# Mutating a minibinder against a Rieske domain-containing protein

The target was a Rieske domain-containing protein.

Target sequence: MSEFKKALAKSELELGKGKVVEMDGNQIAVFNVDGQFCAVDNTCPHRGGPLGEGELSGKTVTCPLHGWEFDVCSGAYMHDPNEKLKIYEVKTEGEDVLVSI

Starting minibinder: SRRRRRRREKRELLREARELRREFRRLLRIFRRFGDEENAERVERQLRVMEANIRRVLRTIEDLDEIVDELRDIVDSQEEIIEYLRREIREILR

This is the structural model for those sequences.
Amino acid sequence: MSEFKKALAKSELELGKGKVVEMDGNQIAVFNVDGQFCAVDNTCPHRGGPLGEGELSGKTVTCPLHGWEFDVCSGAYMHDPNEKLKIYEVKTEGEDVLVSI
Amino acid sequence: SRRRRRRREKRELLREARELRREFRRLLRIFRRFGDEENAERVERQLRVMEANIRRVLRTIEDLDEIVDELRDIVDSQEEIIEYLRREIREILR
């Protein structure tokens, strides 16, 4: 049964930025996409690059290791839409950003 | 010898990376000419990522096998991205 847990406060994550959080043994990359919060697995499926440290442009993050690009809200790989990241459900309550594992 | 083969592979991969850089620059000029700022920016990002990672591999990894494997990963990924960008250009020119 999945439950929402606090990943971070809204103030910890600026517009257009991402941050890696650790929740229940999972590394999750959380992004602030123009006030909408989206969360994906932090581990790039290519060679494990840390997506939460990648450059965000709109909804698209670029993995810092090899340049793979993903939509952080849908999980779609930009260059082959048949490949997807695991995404996590996100909601906000007050100042809290909550993620369902 | 195996060491000699791996040194040759390293040189070939670095040559391939230089060719990819030239191709990215060619694509950048096309995207700028047609006013596709999103893809022009994408090319600039990909060049930064490729250059930074090649530099990291060459400055921080000592094991020749690991160097070759890492360079192959970089080259393969960037070739895939170039193929995507070529498809984007074909859509512009249609």

All structures and binding outcomes described here came from computation, not from measurement.

## Leucine in place of Ile74, tryptophan in place of Tyr84

These two binder mutations were predicted to improve binding, and the result became the working design. Both sat on helix 3 and kept their target partners, His66 for position 74 and His79 for position 84, although binder Asn53 lost some contacts. The broader tryptophan ring may have covered His79 better, but neither mutation was tested alone.

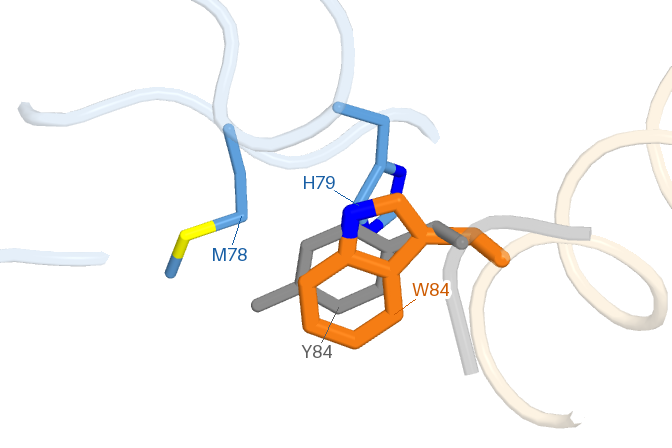
Tryptophan (orange) in place of Tyr84 (gray), with target Met78 and His79 (blue). In every panel, a dashed line is a polar contact in that particular model; a bond that most other predictions lack is treated as absent in the text.

## Arginine in place of Gln46, lysine in place of Arg56

The pair ranked far lower than the working design and was dropped. On helix 2, Gln46 had hydrogen-bonded to the backbone of target Gly67, while Arg56 had only grazed target Leu65. The mutant could not be placed reliably on the target, perhaps because arginine was too long to sit so near that backbone.

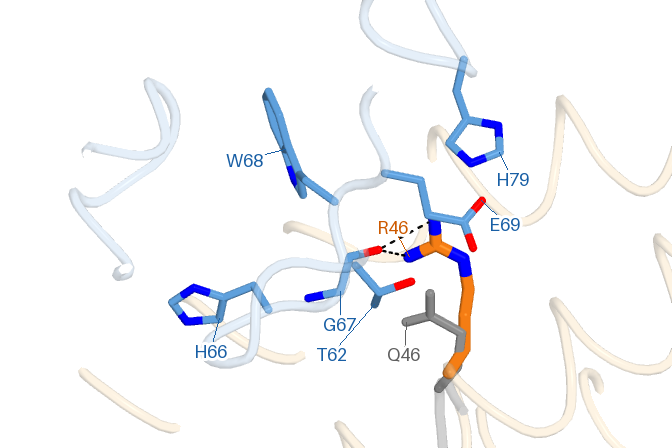
Arginine in place of Gln46, near target Gly67, Trp68 and Glu69.

## Glutamine in place of Asn53, phenylalanine in place of Trp84

Predicted binding was essentially unchanged, so the working design stayed. On helix 2, Gln53 traded a hydrogen bond to the backbone of target Leu65 for packing against that residue. Phe84 lay against target His79 as tryptophan had, suggesting that another aromatic ring could serve there.

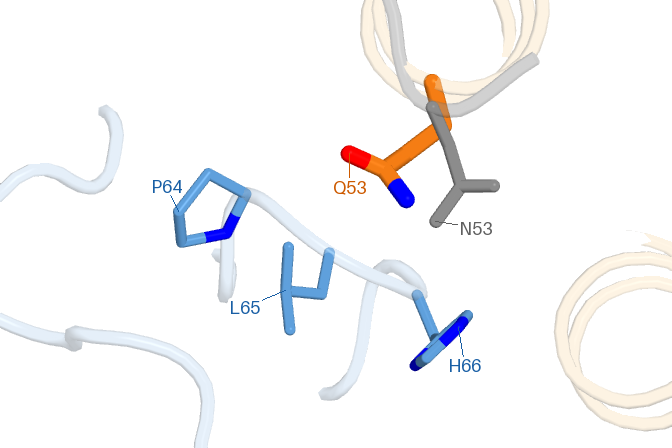
Glutamine in place of Asn53, beside target Pro64, Leu65 and His66.

## Tyrosines in place of Arg48 and Val49, histidine in place of Leu74

This variant was predicted to bind much worse and was discarded. Arg48 had formed a salt bridge with target Glu55, Val49 had nestled against target Pro64, His66 and Gly67, and Leu74 had also met His66. No dependable complex emerged, leaving lost charge pairing and crowding as possible causes.

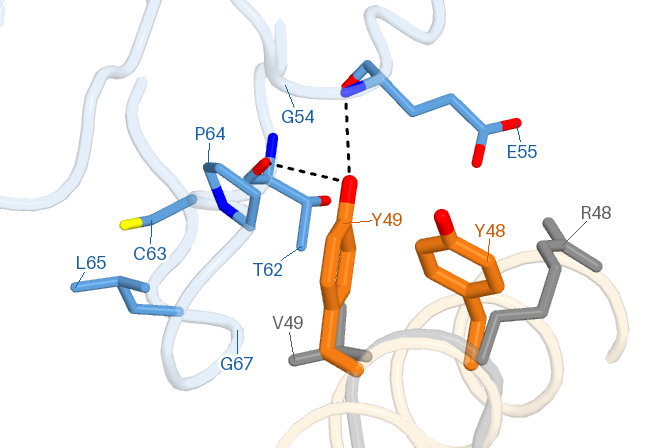
Tyrosines in place of Arg48 and Val49, near target Glu55, Pro64 and Gly67.

## Leucine in place of Asn53, tyrosine in place of Gln78

The step ranked lower and was not kept. Asn53 and Gln78 had hydrogen-bonded to the target backbone at Leu65 and His66, respectively. Both replacements instead leaned on His66, which lost its packing with binder Val49 and Leu74. Greasier contacts apparently did not repay those losses.

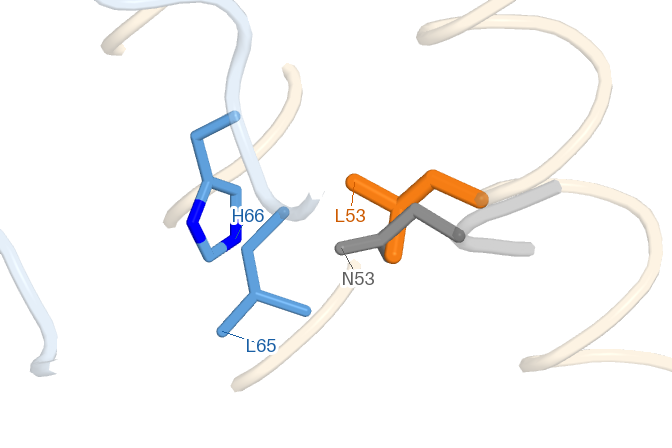
Leucine in place of Asn53, with target Leu65 and His66.

## Isoleucine in place of Leu74, leucine in place of Trp84

Together these were predicted to impair binding, and neither was retained. Ile74 scarcely reached target His66, while Leu84 still rested on target His79. A branched side chain may suit the flat histidine less well than an aromatic ring does, though the reversal at position 74 could also have been responsible.

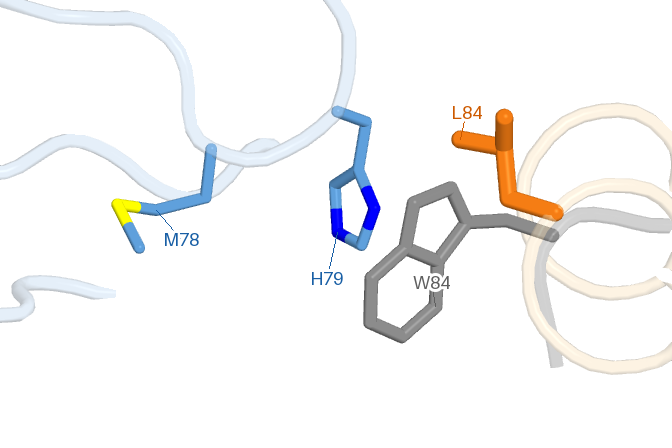
Leucine in place of Trp84, beside target Met78 and His79.

## Glycine in place of Ser77

With this single mutation on helix 3 the design ranked lower, so serine stayed. It had hydrogen-bonded to target Trp68 and the backbone of target His66. Glycine, lacking a side chain, made neither bond, and contacts gained by binder Asn53 and Glu80 seemingly fell short of compensating.

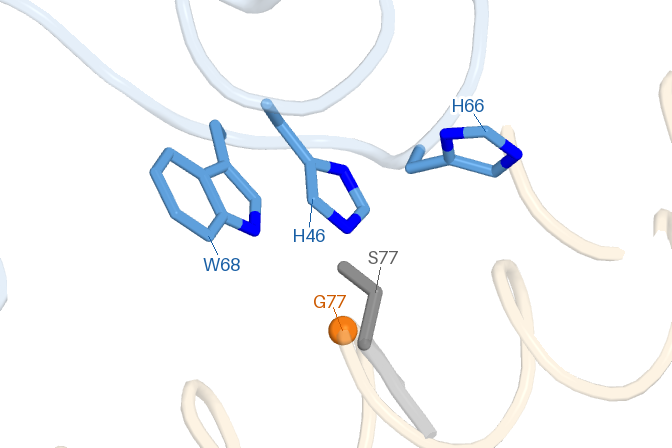
Glycine in place of Ser77, near target His46, His66 and Trp68.

## Tryptophan in place of Asn53, arginine in place of Ser77

The double mutant was predicted to bind worse and was set aside. Trp53 gave up the backbone bond to target Leu65 and lay against target His66. Arg77 hydrogen-bonded to the target's His66, Gly67 and Tyr77. Despite further new contacts, binder Asp73 and Leu74 lost their packing, so the bulky newcomers may have displaced useful neighbors.

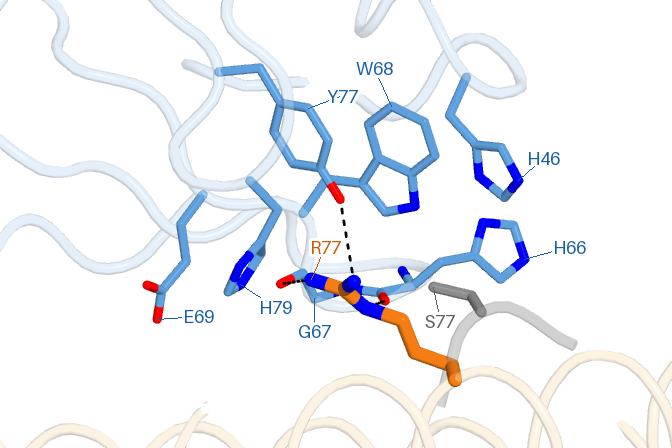
Arginine in place of Ser77, among target His66, Gly67, Trp68 and Tyr77.

## Valine in place of Ile61, histidine in place of Leu85, arginine in place of Glu88

This combination ranked higher and became the working design. Neither loop position 61 nor helix 3 positions 85 and 88 made lasting target contact, before or after. Elsewhere, binder Glu80 and Ile81 settled against target Trp68, and Asn53 regained a bond to the backbone of target Pro64. Target His66 lost its packing with binder Asp73 and its hydrogen bond with Ser77. The benefit was probably indirect, perhaps through a shift of helix 3.

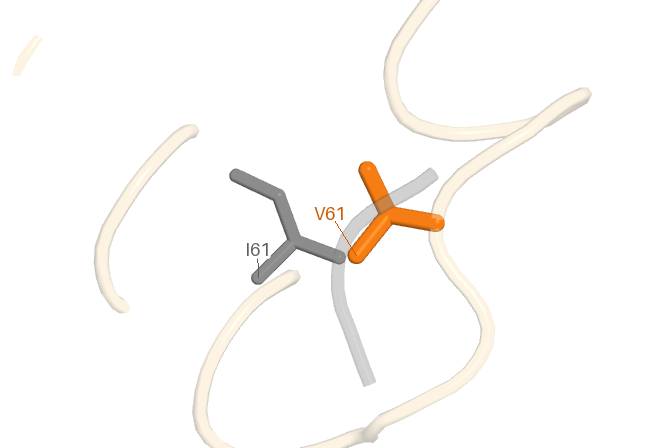
Valine in place of Ile61, with no target residue close enough to show.

## Isoleucine in place of Val57

The mutation was predicted to improve binding and was carried forward. Neither residue steadily touched the target from this spot on helix 2, but binder Trp84 gained packing against target Trp68. The extra methyl group might have adjusted how the binder's helices fitted together.

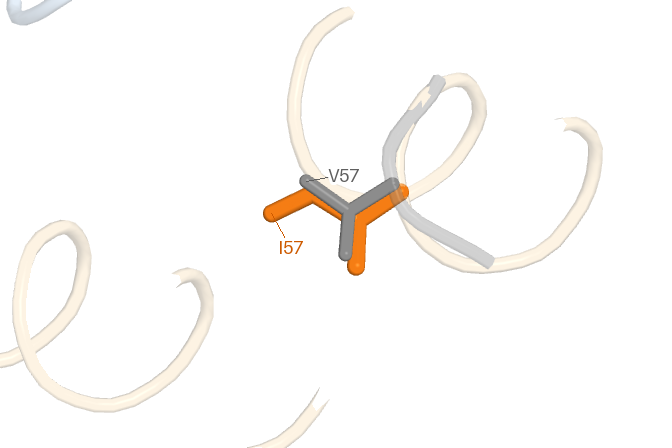
Isoleucine in place of Val57, too far from the target for any of its residues to appear.

## Leucine in place of Phe34, threonine in place of Asn53

These mutations ranked lower and were left behind. Thr53 preserved the hydrogen bonds to the backbone of target Pro64 and Leu65, and position 34 on helix 1 stayed out of the interface. Binder Trp84 slipped off target Trp68 while other contacts formed, so the interface offered no clear explanation.

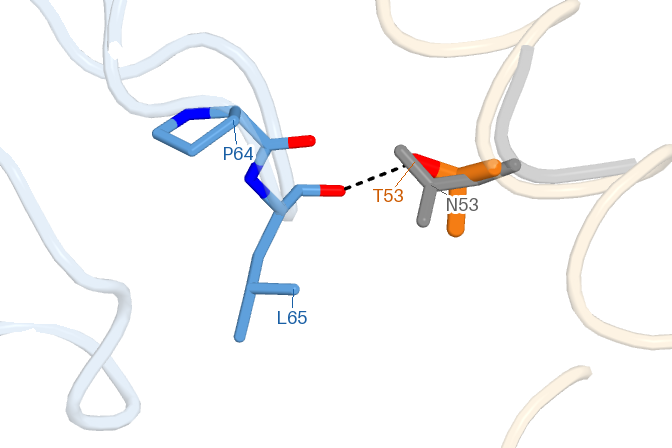
Threonine in place of Asn53, facing target Pro64 and Leu65.

## Phenylalanine in place of Val49

This change was predicted to impair binding severely, and valine remained. Val49 had fitted against target Pro64, His66 and Gly67, whereas the mutant found no convincing position. Tyrosine here had accompanied a similar drop, which suggested that the space was too tight for an aromatic ring.

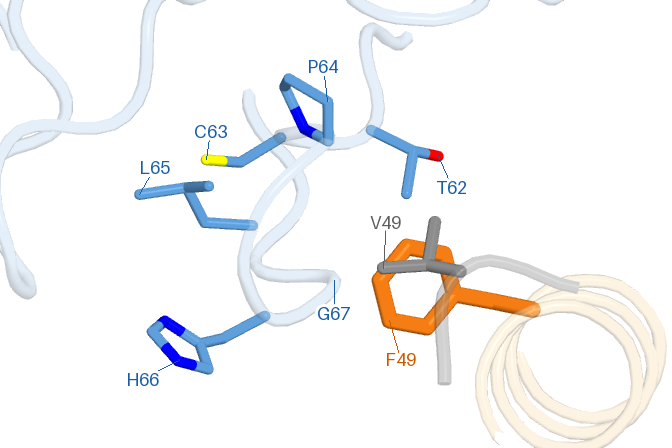
Phenylalanine in place of Val49, by target Pro64, His66 and Gly67.

## Histidine in place of Arg45

The design ranked far lower, so arginine was retained. From helix 2, Arg45 had lain along target Glu55 and Ser57, hydrogen-bonded to target Thr62 and formed a salt bridge with target Glu69. Histidine, shorter and mostly uncharged, probably could not span these strand residues, although its model was too uncertain to inspect.

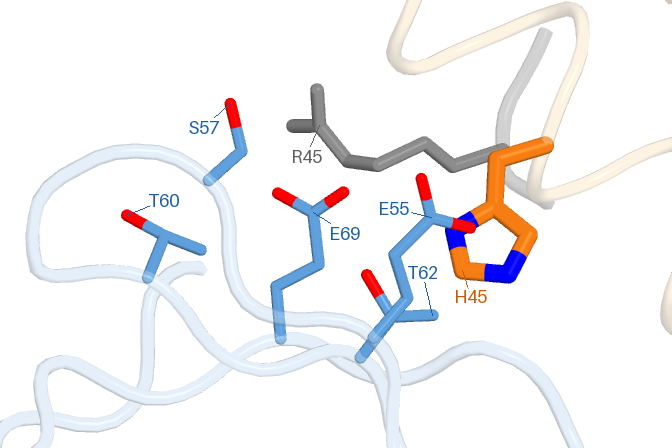
Histidine in place of Arg45, over target Glu55, Ser57, Thr62 and Glu69.

## Isoleucine in place of Asn53, glutamate in place of Ile81

Much worse binding was predicted for this pair, which was rejected. No reliable complex was obtained, but an isoleucine side chain cannot reproduce asparagine's hydrogen bonds to the target backbone. Glutamate may also have buried a charge where Ile81 had covered target Gly67 and Trp68.

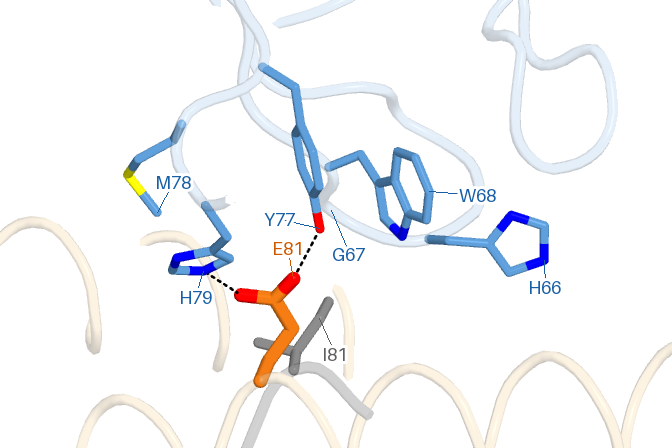
Glutamate in place of Ile81, near target Gly67, Trp68 and His79.

## Glutamate in place of Asp69, glycine in place of Ser77

The variant was predicted to bind better and took over as the working design. Binder position 69, on helix 3, had no stable target contact in either form. Gly77 only brushed target His46 and His66, but binder Asp73 gained a backbone hydrogen bond to His66, and Ile81 packed against it. Binder Trp84 added a bond to the backbone of target His79.

Glycine alone had ranked lower earlier, when Ser77 made hydrogen bonds. By now serine merely rested against His66, so removing it may have cost less and let the helix approach. Binder Glu69 could also have contributed.

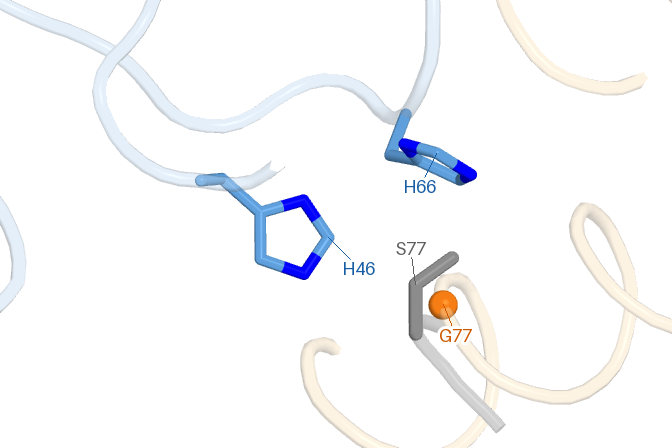
Glycine in place of Ser77, beside target His46 and His66.

## Tyrosines in place of Arg45 and Leu74

This step ranked far lower and was abandoned. Leu74 had only skimmed target Leu65 and His66, whereas Arg45 had held its salt bridge to target Glu69. Without a trustworthy model, losing arginine seemed the likelier cause, given the earlier histidine result.

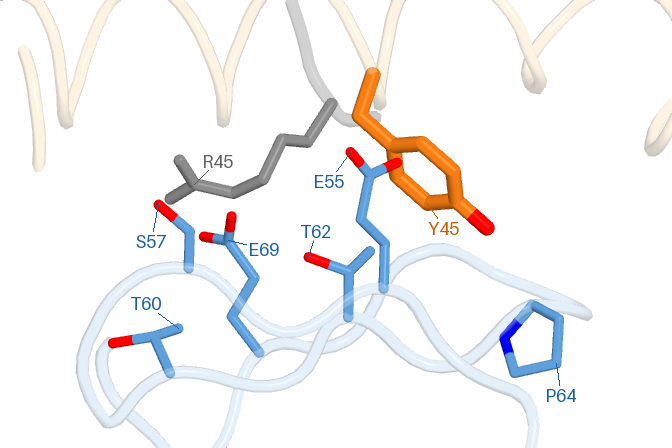
Tyrosine in place of Arg45, near target Glu55, Thr62 and Glu69.

## Glutamate in place of Asp73, leucine in place of Gln78

These helix 3 mutations were predicted to impair binding and were not adopted. Glu73 kept the salt bridge to target Arg47 and added packing, but lost a side-chain hydrogen bond to target His66. Leu78, like tyrosine before it, exchanged a bond to the His66 backbone for packing. This loop appeared to prefer polar partners here.

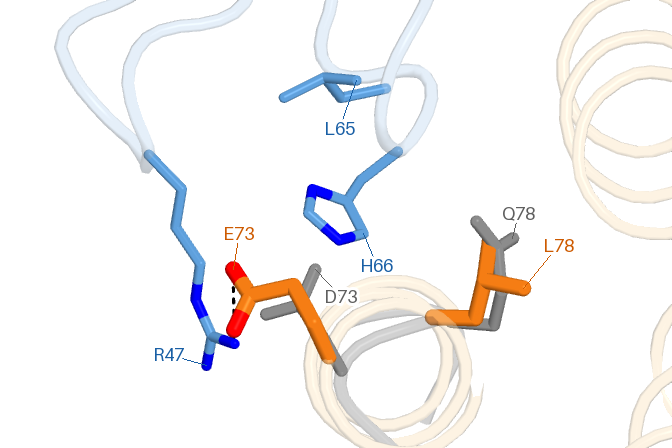
Glutamate in place of Asp73 and leucine in place of Gln78, with target Arg47, Leu65 and His66.

## Lysine in place of Arg42, leucine in place of Arg45, threonine in place of Asn53

The triple mutant was predicted to bind far worse, and the working design stood. Both arginines had paired with target Glu69. Lysine retained a charge and threonine had previously preserved Asn53's bonds, so suspicion fell on Leu45, though no credible complex was available to check.

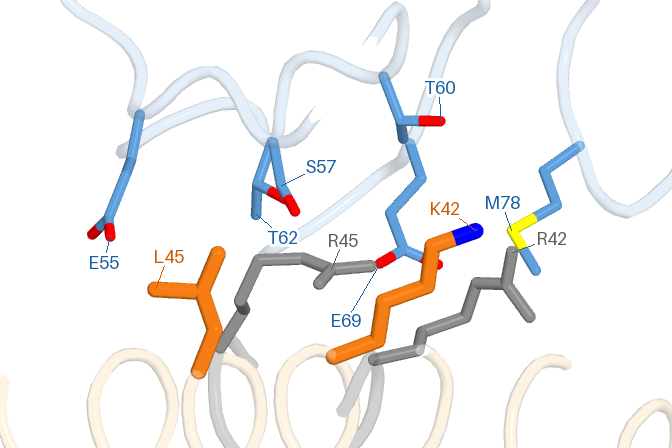
Lysine in place of Arg42 and leucine in place of Arg45, near target Glu55, Thr62 and Glu69.

## The resulting design

The best design carried Ile57, Val61, Glu69, Leu74, Gly77, Trp84, His85 and Arg88. It ranked far higher than the starting minibinder, and its interface was modelled with confidence.

Final sequence: SRRRRRRREKRELLREARELRREFRRLLRIFRRFGDEENAERVERQLRVMEANIRRILRTVEDLDEIVEELRDLVDGQEEIIEWHRRRIREILR

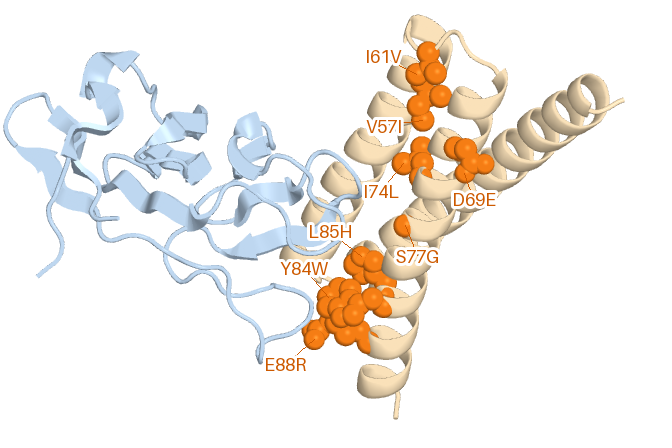
The final complex, with the target pale blue, the binder pale orange and mutated side chains as orange spheres.

## What this target wants from a binder

On helix 2, the predictions favored keeping arginines at 42, 45 and 48 opposite target Glu55 and Glu69, with the clearest evidence for Arg45. Against the target stretch from Pro64 to Gly67, they favored a compact Val49 and amide side chains at 46, 53 and 78 that could hydrogen-bond to its backbone.

On helix 3, the preferred design offered acidic Asp73 and Glu80 to target Arg47, hydrophobic Ile81 to target Gly67 and Trp68, and aromatic Trp84 to target Trp68 and His79. Glycine at 77 depended on context, and mutations outside the interface also improved predicted binding.

The predictions argued most directly against replacing Arg45 or putting an aromatic ring at 49. Combined mutations also cast doubt on arginine at 46, a charge at 81 and hydrophobic side chains at 53 or 78.